Client: My target is an NYN domain-containing protein from Mesorhizobium, possibly just one domain of it, and my binder is a nanobody.

Target: MSRIVMYDQIGARKPVQSFVLDWKDGVPCTLRQIITERVLLEHDRLHASRNDAAIETLLYAPNTGPLKKTNPDQAVAAAIEAFSRNAFMVVVGGKQMMALDDVAVISARTDVVFIKLLRLKGG

Starting nanobody: EVQLVESGGGLVQPGGSLRLSCAASGRTSDILAMGWFRQAPGQEREFVALIQWSSGKTDYSDSAKGRFTISRDNAKNTVYLQMNSLKPEDTGVYFCAALVRGYPPEYYWGQGTQVTVSS

Backbone model:
């Protein structure tokens, strides 16, 4: 049994563990699949919550207003588009993944860090 | 649909060498990576080696590094595993695998070829 352990990093802050995803032993995956699974995990967590205001998401439904539950396919498409315009970076096993079709080899434990850069005021 | 056919397995003495081959057919233009996994009796299937199709980048398990070499022939849609310095613990069924572009990505497996390392 292999596991993907997900971490969130905002700017230069210390990464914080967010999710653990079970994976087939040694089966490789694509970056697109990793992003997809992350969004679905956020969707499920949001959908299970009875207090939406307390739920923070990294990749799911990035709105400027009150958090809205959205169709998971739309949320995945939005996250894929956000990656393509460099809204966040993904590091798998210590190596930055540059393209959605890049393949990652999943070991017994593979750490994945989602890095969202902070925008400076005024700029 | 992708079909994978392995060959090259057999019985070899410790310290010997084998070369495995895996030919892909069908929807081969969408192959992202091909590789090799192995399974000993009573154990889970474990990763051995992988080659990314467009870049040629390779990855190896710790047990394979320095002894096994994965390579490819794009014209024949074939991947190879050169196994040198074989040990009894390398014994198992070796499966070829292909990761094919899709939403979600599709995984295809061959039938397996037996490798036995015994004196």
């Amino acid at each position: 049994m292999s596991r993907i352990v997900m971490y969130d990093q905002i700017g230069a802050r210390k990464p914080v563990q967010s999710f653990v995803l079970d994976w087939k032993d040694g089966v490789p995956c694509t970056l697109r699949q990793i992003i997809t699974e992350r969004v679905l995990l956020e969707h499920d967590r949001l959908h299970a919550s009875r207090n939406d205001a307390a739920i923070e998401t990294l990749l799911y439904a990035p709105n400027t207003g009150p958090l809205k539950k959205t169709n998971p396919d739309q949320a995945v498409a939005a996250a894929i588009e956000a990656f393509s315009r460099n809204a966040f970076m993904v590091v798998v096993g210590g190596k930055q993944m540059m393209a959605l079709d890049d393949v990652a080899v999943i070991s017994a434990r593979t750490d994945v860090v989602f890095i969202k850069l902070l925008r400076l005021k005024g700029g | 649909e992708v079909q994978l056919v392995e060959s090259g397995g057999g019985l070899v003495q410790p310290g010997g060498s084998l070369r495995l081959s895996c030919a892909a057919s069908g929807r081969t233009s969408d192959i992202l990576a091909m590789g090799w996994f192995r399974q000993a009796p009573g154990q889970e299937r474990e990763f051995v080696a992988l080659i990314q199709w467009s870049s040629g980048k390779t990855d190896y398990s710790d047990s394979a590094k320095g002894r096994f070499t994965i390579s490819r022939d794009n014209a024949k849609n074939t991947v190879y595993l050169q196994m040198n310095s074989l040990k009894p613990e390398d014994t198992g069924v070796y499966f070829c695998a292909a990761l094919v572009r899709g939403y979600p990505p599709e995984y295809y497996w061959g039938q397996g070829t037996q490798v036995t390392v015994s004196s």

Where is the site?

Consultant: Mostly on target loops, at G26 to T30 and between K95 and V105, plus Q33 in a helix. Numbering is sequential along each chain, including the nanobody. All structures and binding changes here are computed predictions, not observations.

Client: What does L to V at position 99, in the nanobody's CDR3, do?

Consultant: Computed binding goes up. L99 lies against target C29 and V103; valine keeps V103 and trades C29 for P28, while binder L50 also reaches V103. Some other contacts lapse, but the shorter side chain may seat this hydrophobic patch better. This mutant becomes the reference, the best design so far, on which further substitutions are made.

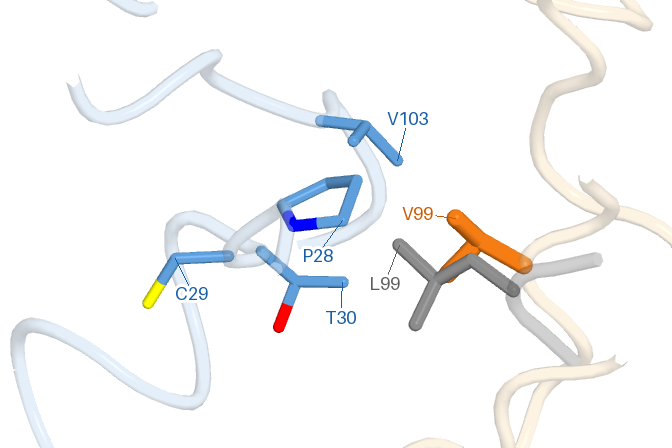
L to V at position 99 near target P28, C29 and V103, with the old side chain gray, the new orange and target residues blue. In every panel, a dashed line is a polar contact in that particular model; the text counts only contacts that most of the models share.

Client: And L to S at position 50, in CDR2?

Consultant: Computed binding drops sharply. L50 covers target V103 and V105, and with serine no reliable complex is predicted. A small polar group probably leaves those valines poorly covered.

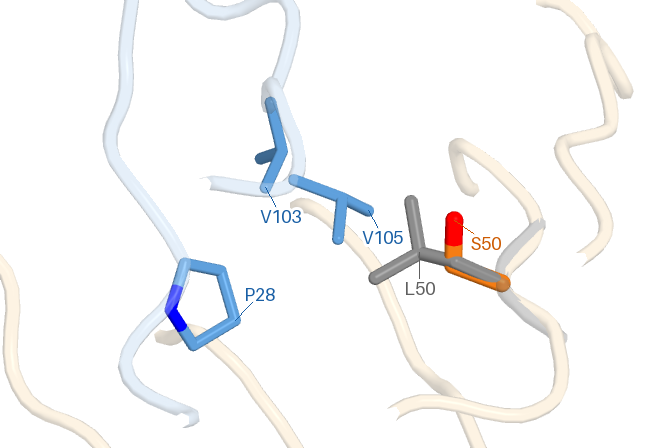
L to S at position 50, overlaid on the reference pose near target P28, V103 and V105.

Client: What about Q to N at position 52, also in CDR2?

Consultant: That is expected to help. Both amides touch target V103 and hydrogen-bond to its backbone. The shorter one may allow a closer fit, since binder L50 regains target P28 and binder D59 regains V105. N52 joins V99 in the reference.

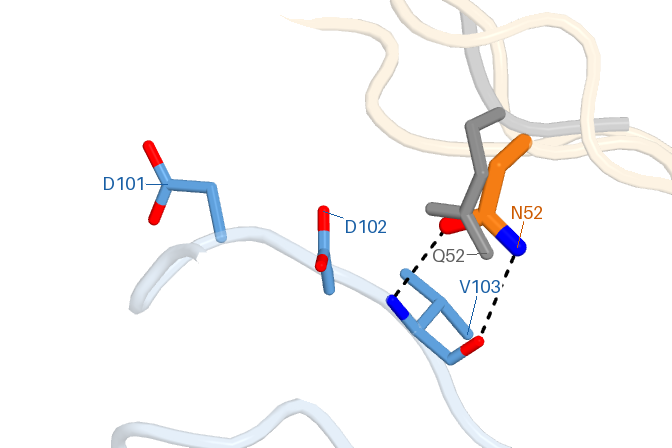
Q to N at position 52, beside target D101, D102 and V103.

Client: Suppose I combine L to R at position 50, Y to F at 103 and Y to R at 107?

Consultant: Computed binding falls steeply, and the placement becomes uncertain. In the reference, L50 meets target P28, V103 and V105, Y103 meets target R32, and Y107 meets target V27 and P28. Charges may suit the hydrophobic patch badly, but no single substitution can be blamed.

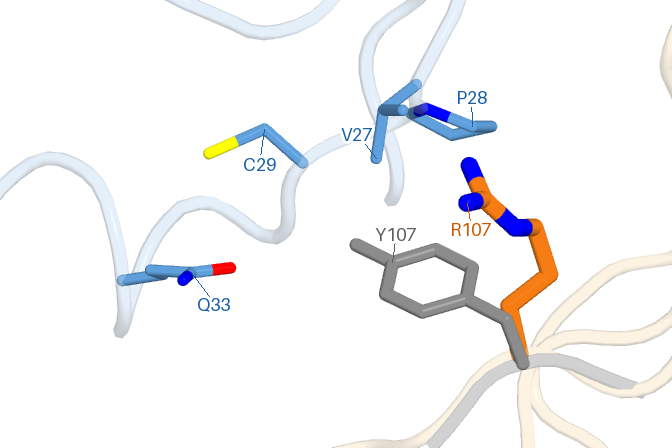
Y to R at position 107, overlaid on the reference pose near target V27, P28 and Q33.

Client: How does L to D at position 32, in CDR1, fare?

Consultant: It is expected to hurt badly. L32 rests against target D101, so aspartate would bring like charges together, which may be why no convincing pose emerges.

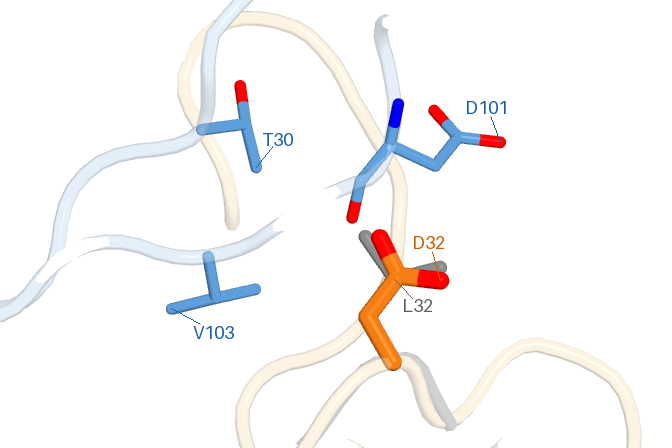
L to D at position 32, overlaid on the reference pose near target T30, D101 and V103.

Client: And Y to F at position 107, in CDR3?

Consultant: Computed binding goes down. The ring still meets target V27 and P28, but the hydrogen bond to P28's backbone goes with the hydroxyl. Binder D59 also loses its salt bridge to target K95, so the cost may extend further.

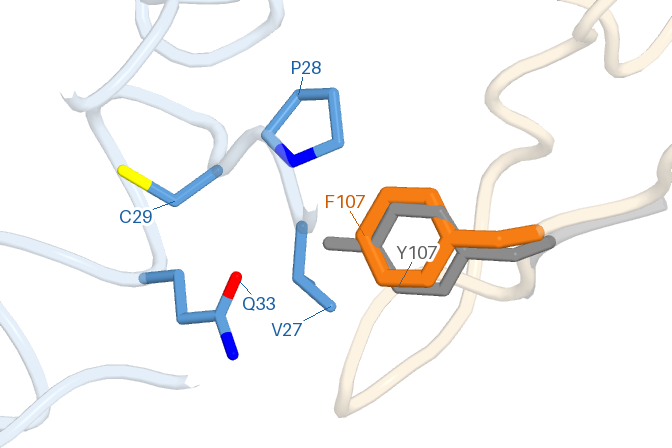
Y to F at position 107, beside target V27, P28 and Q33.

Client: What about Y to R at position 107 alone?

Consultant: This is expected to hurt too. Arginine keeps the backbone hydrogen bond and adds one to target Q33, but no longer nestles against P28, and binder D59 again loses target K95. Tyrosine's advantage seems to be offering a ring and a donor together.

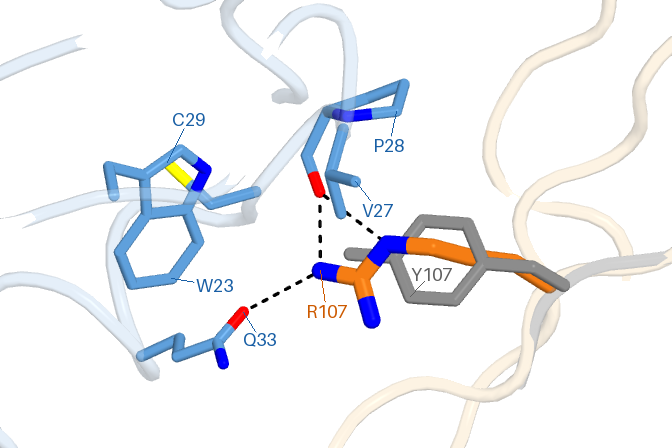
Y to R at position 107, among target W23, V27, P28 and Q33.

Client: What happens with Y to I at position 103, in CDR3?

Consultant: Computed binding declines. Binder Y103 leans on target R32, whereas isoleucine finds no lasting contact. An aromatic face probably suits arginine better than a short, branched chain.

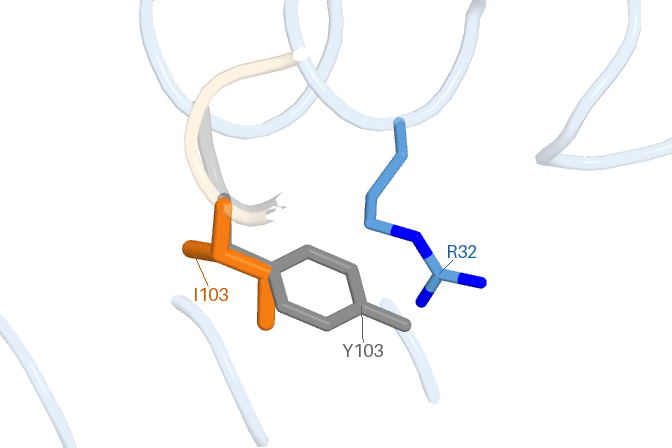
Y to I at position 103, near target R32.

Client: Now L to F at position 32, N to S at 52 and Y to E at 103 together?

Consultant: They are expected to hurt severely, leaving no dependable pose. The original residues contact target D101, V103 and R32 respectively, so separate parts of the interface change at once and their effects cannot be untangled.

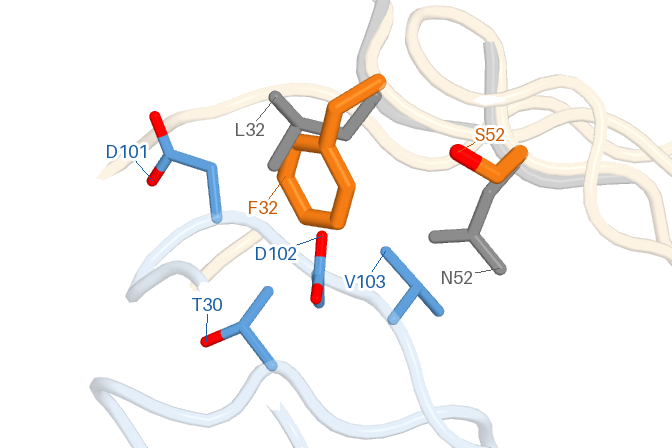
L to F at position 32 and N to S at 52, overlaid on the reference pose near target D101, D102 and V103.

Client: And R to D at position 101, in CDR3?

Consultant: Computed binding goes far down. Binder R101 forms a salt bridge with target D101. Reversing the charge presumably turns attraction into repulsion, and the complex is no longer predicted reliably.

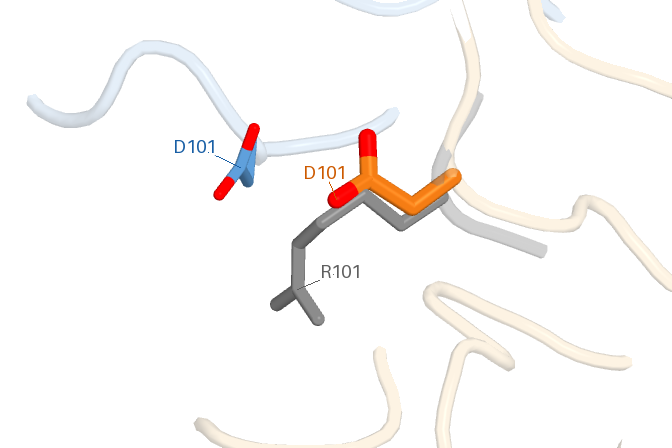
R to D at position 101, near target D101.

Client: How about Y to H at position 103?

Consultant: It is expected to hurt. Histidine fails to hold tyrosine's contact with target R32, suggesting that a smaller, more polar ring is not enough.

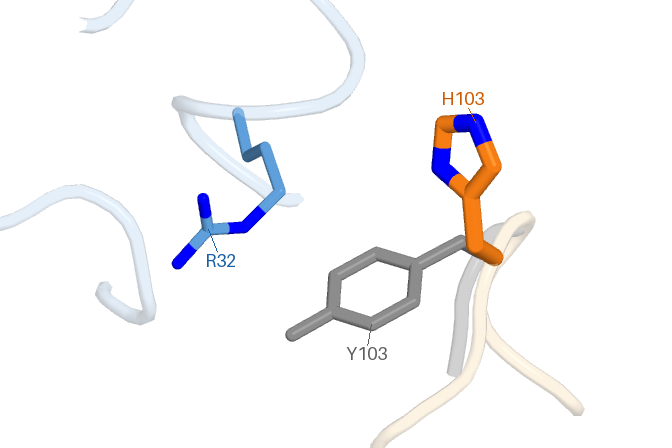
Y to H at position 103, near target R32.

Client: What does N to D at position 52 do?

Consultant: Computed binding plunges, and the pose is left in doubt. Aspartate has asparagine's shape but lacks its amide donor, probably forfeiting the bond to target V103's backbone. It also puts a negative charge near target D101 and D102.

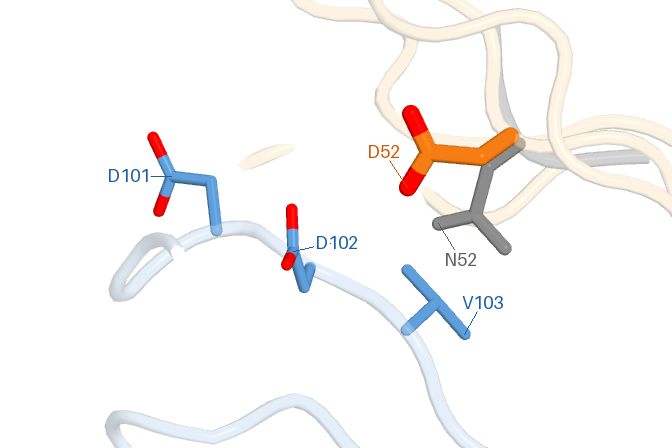
N to D at position 52, near target D101, D102 and V103.

Client: Take K to S at position 57, P to L at 105 and E to K at 106 together.

Consultant: Computed binding goes up greatly, and the pose shifts. In CDR2, K57 has no stable partner, while serine hydrogen-bonds to target K95, perhaps also relieving repulsion between lysines. In CDR3, P105 touches target T30 and Q33, whereas leucine sits against C29. E106 has no lasting contact, and lysine only grazes target P28.

Binder N52 and S55 now engage target D102, while binder L32 loosens from target D101 and framework F37 leaves target G26 and P28. No substitution can be credited alone, and all three enter the reference.

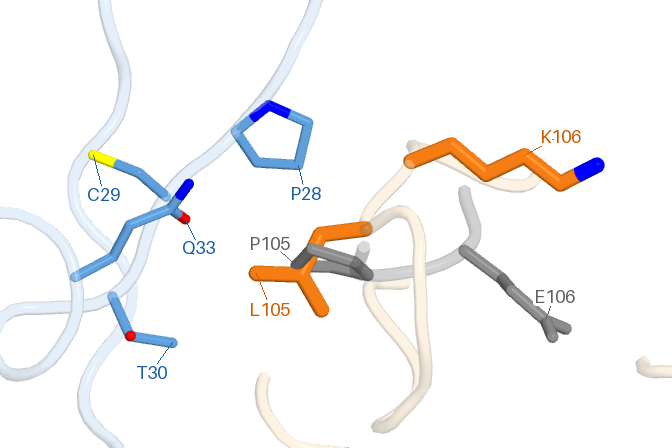
P to L at position 105 and E to K at 106, with the old binder overlaid on the new pose near target P28, C29, T30 and Q33.

Client: What about L to V at position 32, L to T at 50 and N to Y at 52?

Consultant: The combination is expected to hurt heavily, with no trustworthy pose. Both leucines now only brush the target, but N52 touches target D102 and bonds to V103's backbone. Tyrosine might crowd that spot, though its effect is not isolated.

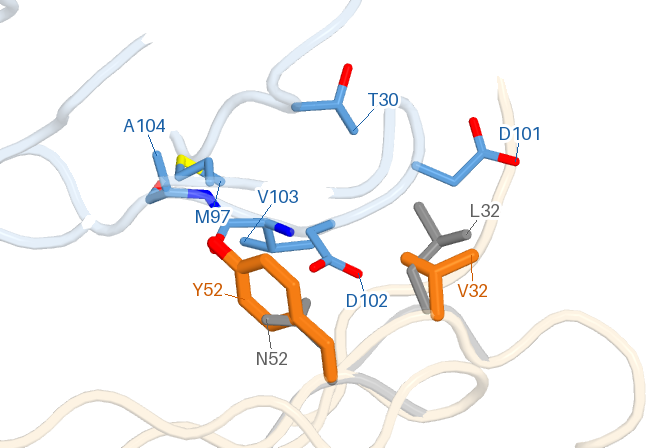
N to Y at position 52 and L to V at 32, overlaid on the reference pose near target D101, D102 and V103.

Client: And R to Y at position 101?

Consultant: Down goes computed binding. The salt bridge to target D101 disappears and tyrosine finds no consistent partner. With the aspartate result, this suggests that positive charge matters here.

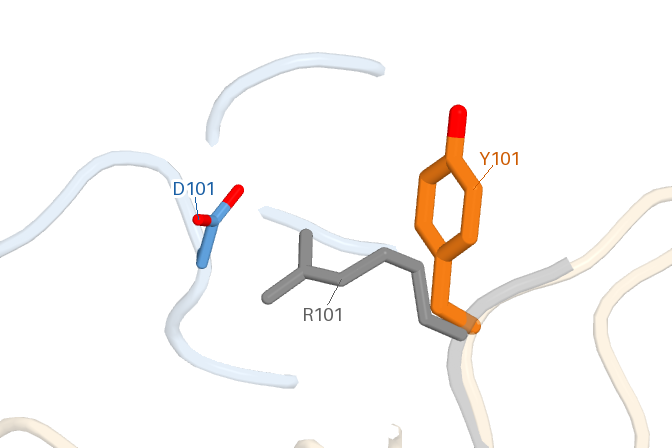
R to Y at position 101, near target D101.

Client: Suppose I combine L to V at position 32, L to I at 50 and Y to F at 107?

Consultant: Computed binding goes down markedly, and no pose is convincing. The leucines touch the target lightly, and Y107 now lies against target G26 and P28. These contacts do not explain so large a loss from such conservative substitutions.

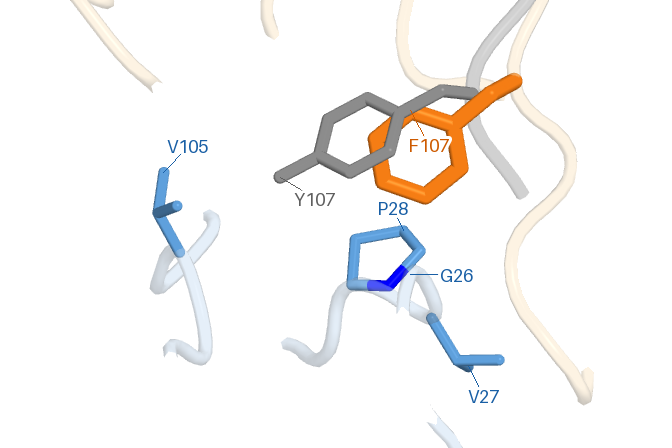
Y to F at position 107, overlaid on the reference pose near target G26, V27 and P28.

Client: What does T to L at position 58, in CDR2, do?

Consultant: Computed binding is essentially unchanged. T58 hydrogen-bonds to target K95 through its backbone. Leucine only skims K95, while binder L32 regains target D101, perhaps compensating. The reference keeps threonine.

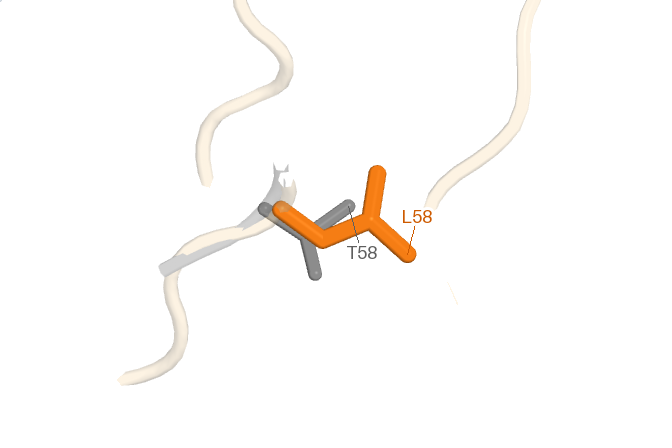
T to L at position 58, with no target residue close enough to be drawn.

Client: Which design is best overall?

Consultant: The one carrying V99, N52, S57, L105 and K106. Its computed binding is far above the start's, and its interface is predicted with confidence.

Final nanobody: EVQLVESGGGLVQPGGSLRLSCAASGRTSDILAMGWFRQAPGQEREFVALINWSSGSTDYSDSAKGRFTISRDNAKNTVYLQMNSLKPEDTGVYFCAAVVRGYPLKYYWGQGTQVTVSS

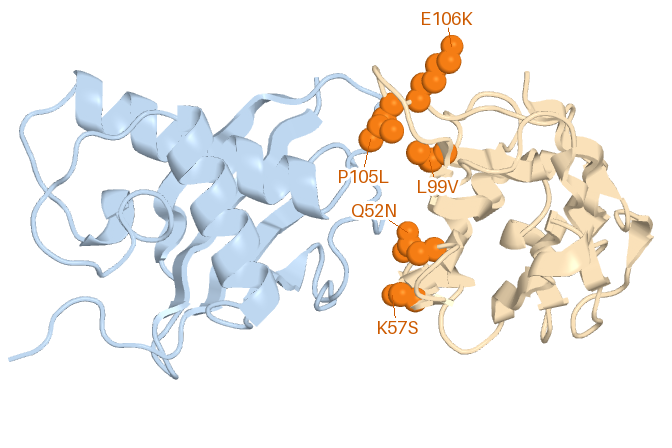
The final complex, with the target pale blue, the binder pale orange and side chains that differ from the start as orange spheres.

Client: So what does this target want from a binder?

Consultant: The predictions favor hydrophobic cover for target P28, C29, V103 and V105, supplied by binder A33, F47, V99, L105 and Y107. They favor arginine at binder 101 opposite target D101, a short neutral amide at 52 for target V103's backbone, and small polar residues at 55 and 57 for target D102 and K95.

They also favor keeping leucine at binder 32 and 50 and tyrosine at 103 and 107, although the single substitutions supporting this precede the pose shift. Above all, they disfavor a small polar residue at binder 50, and aspartate at binder 32, 52 or 101, close to the target's acidic loop.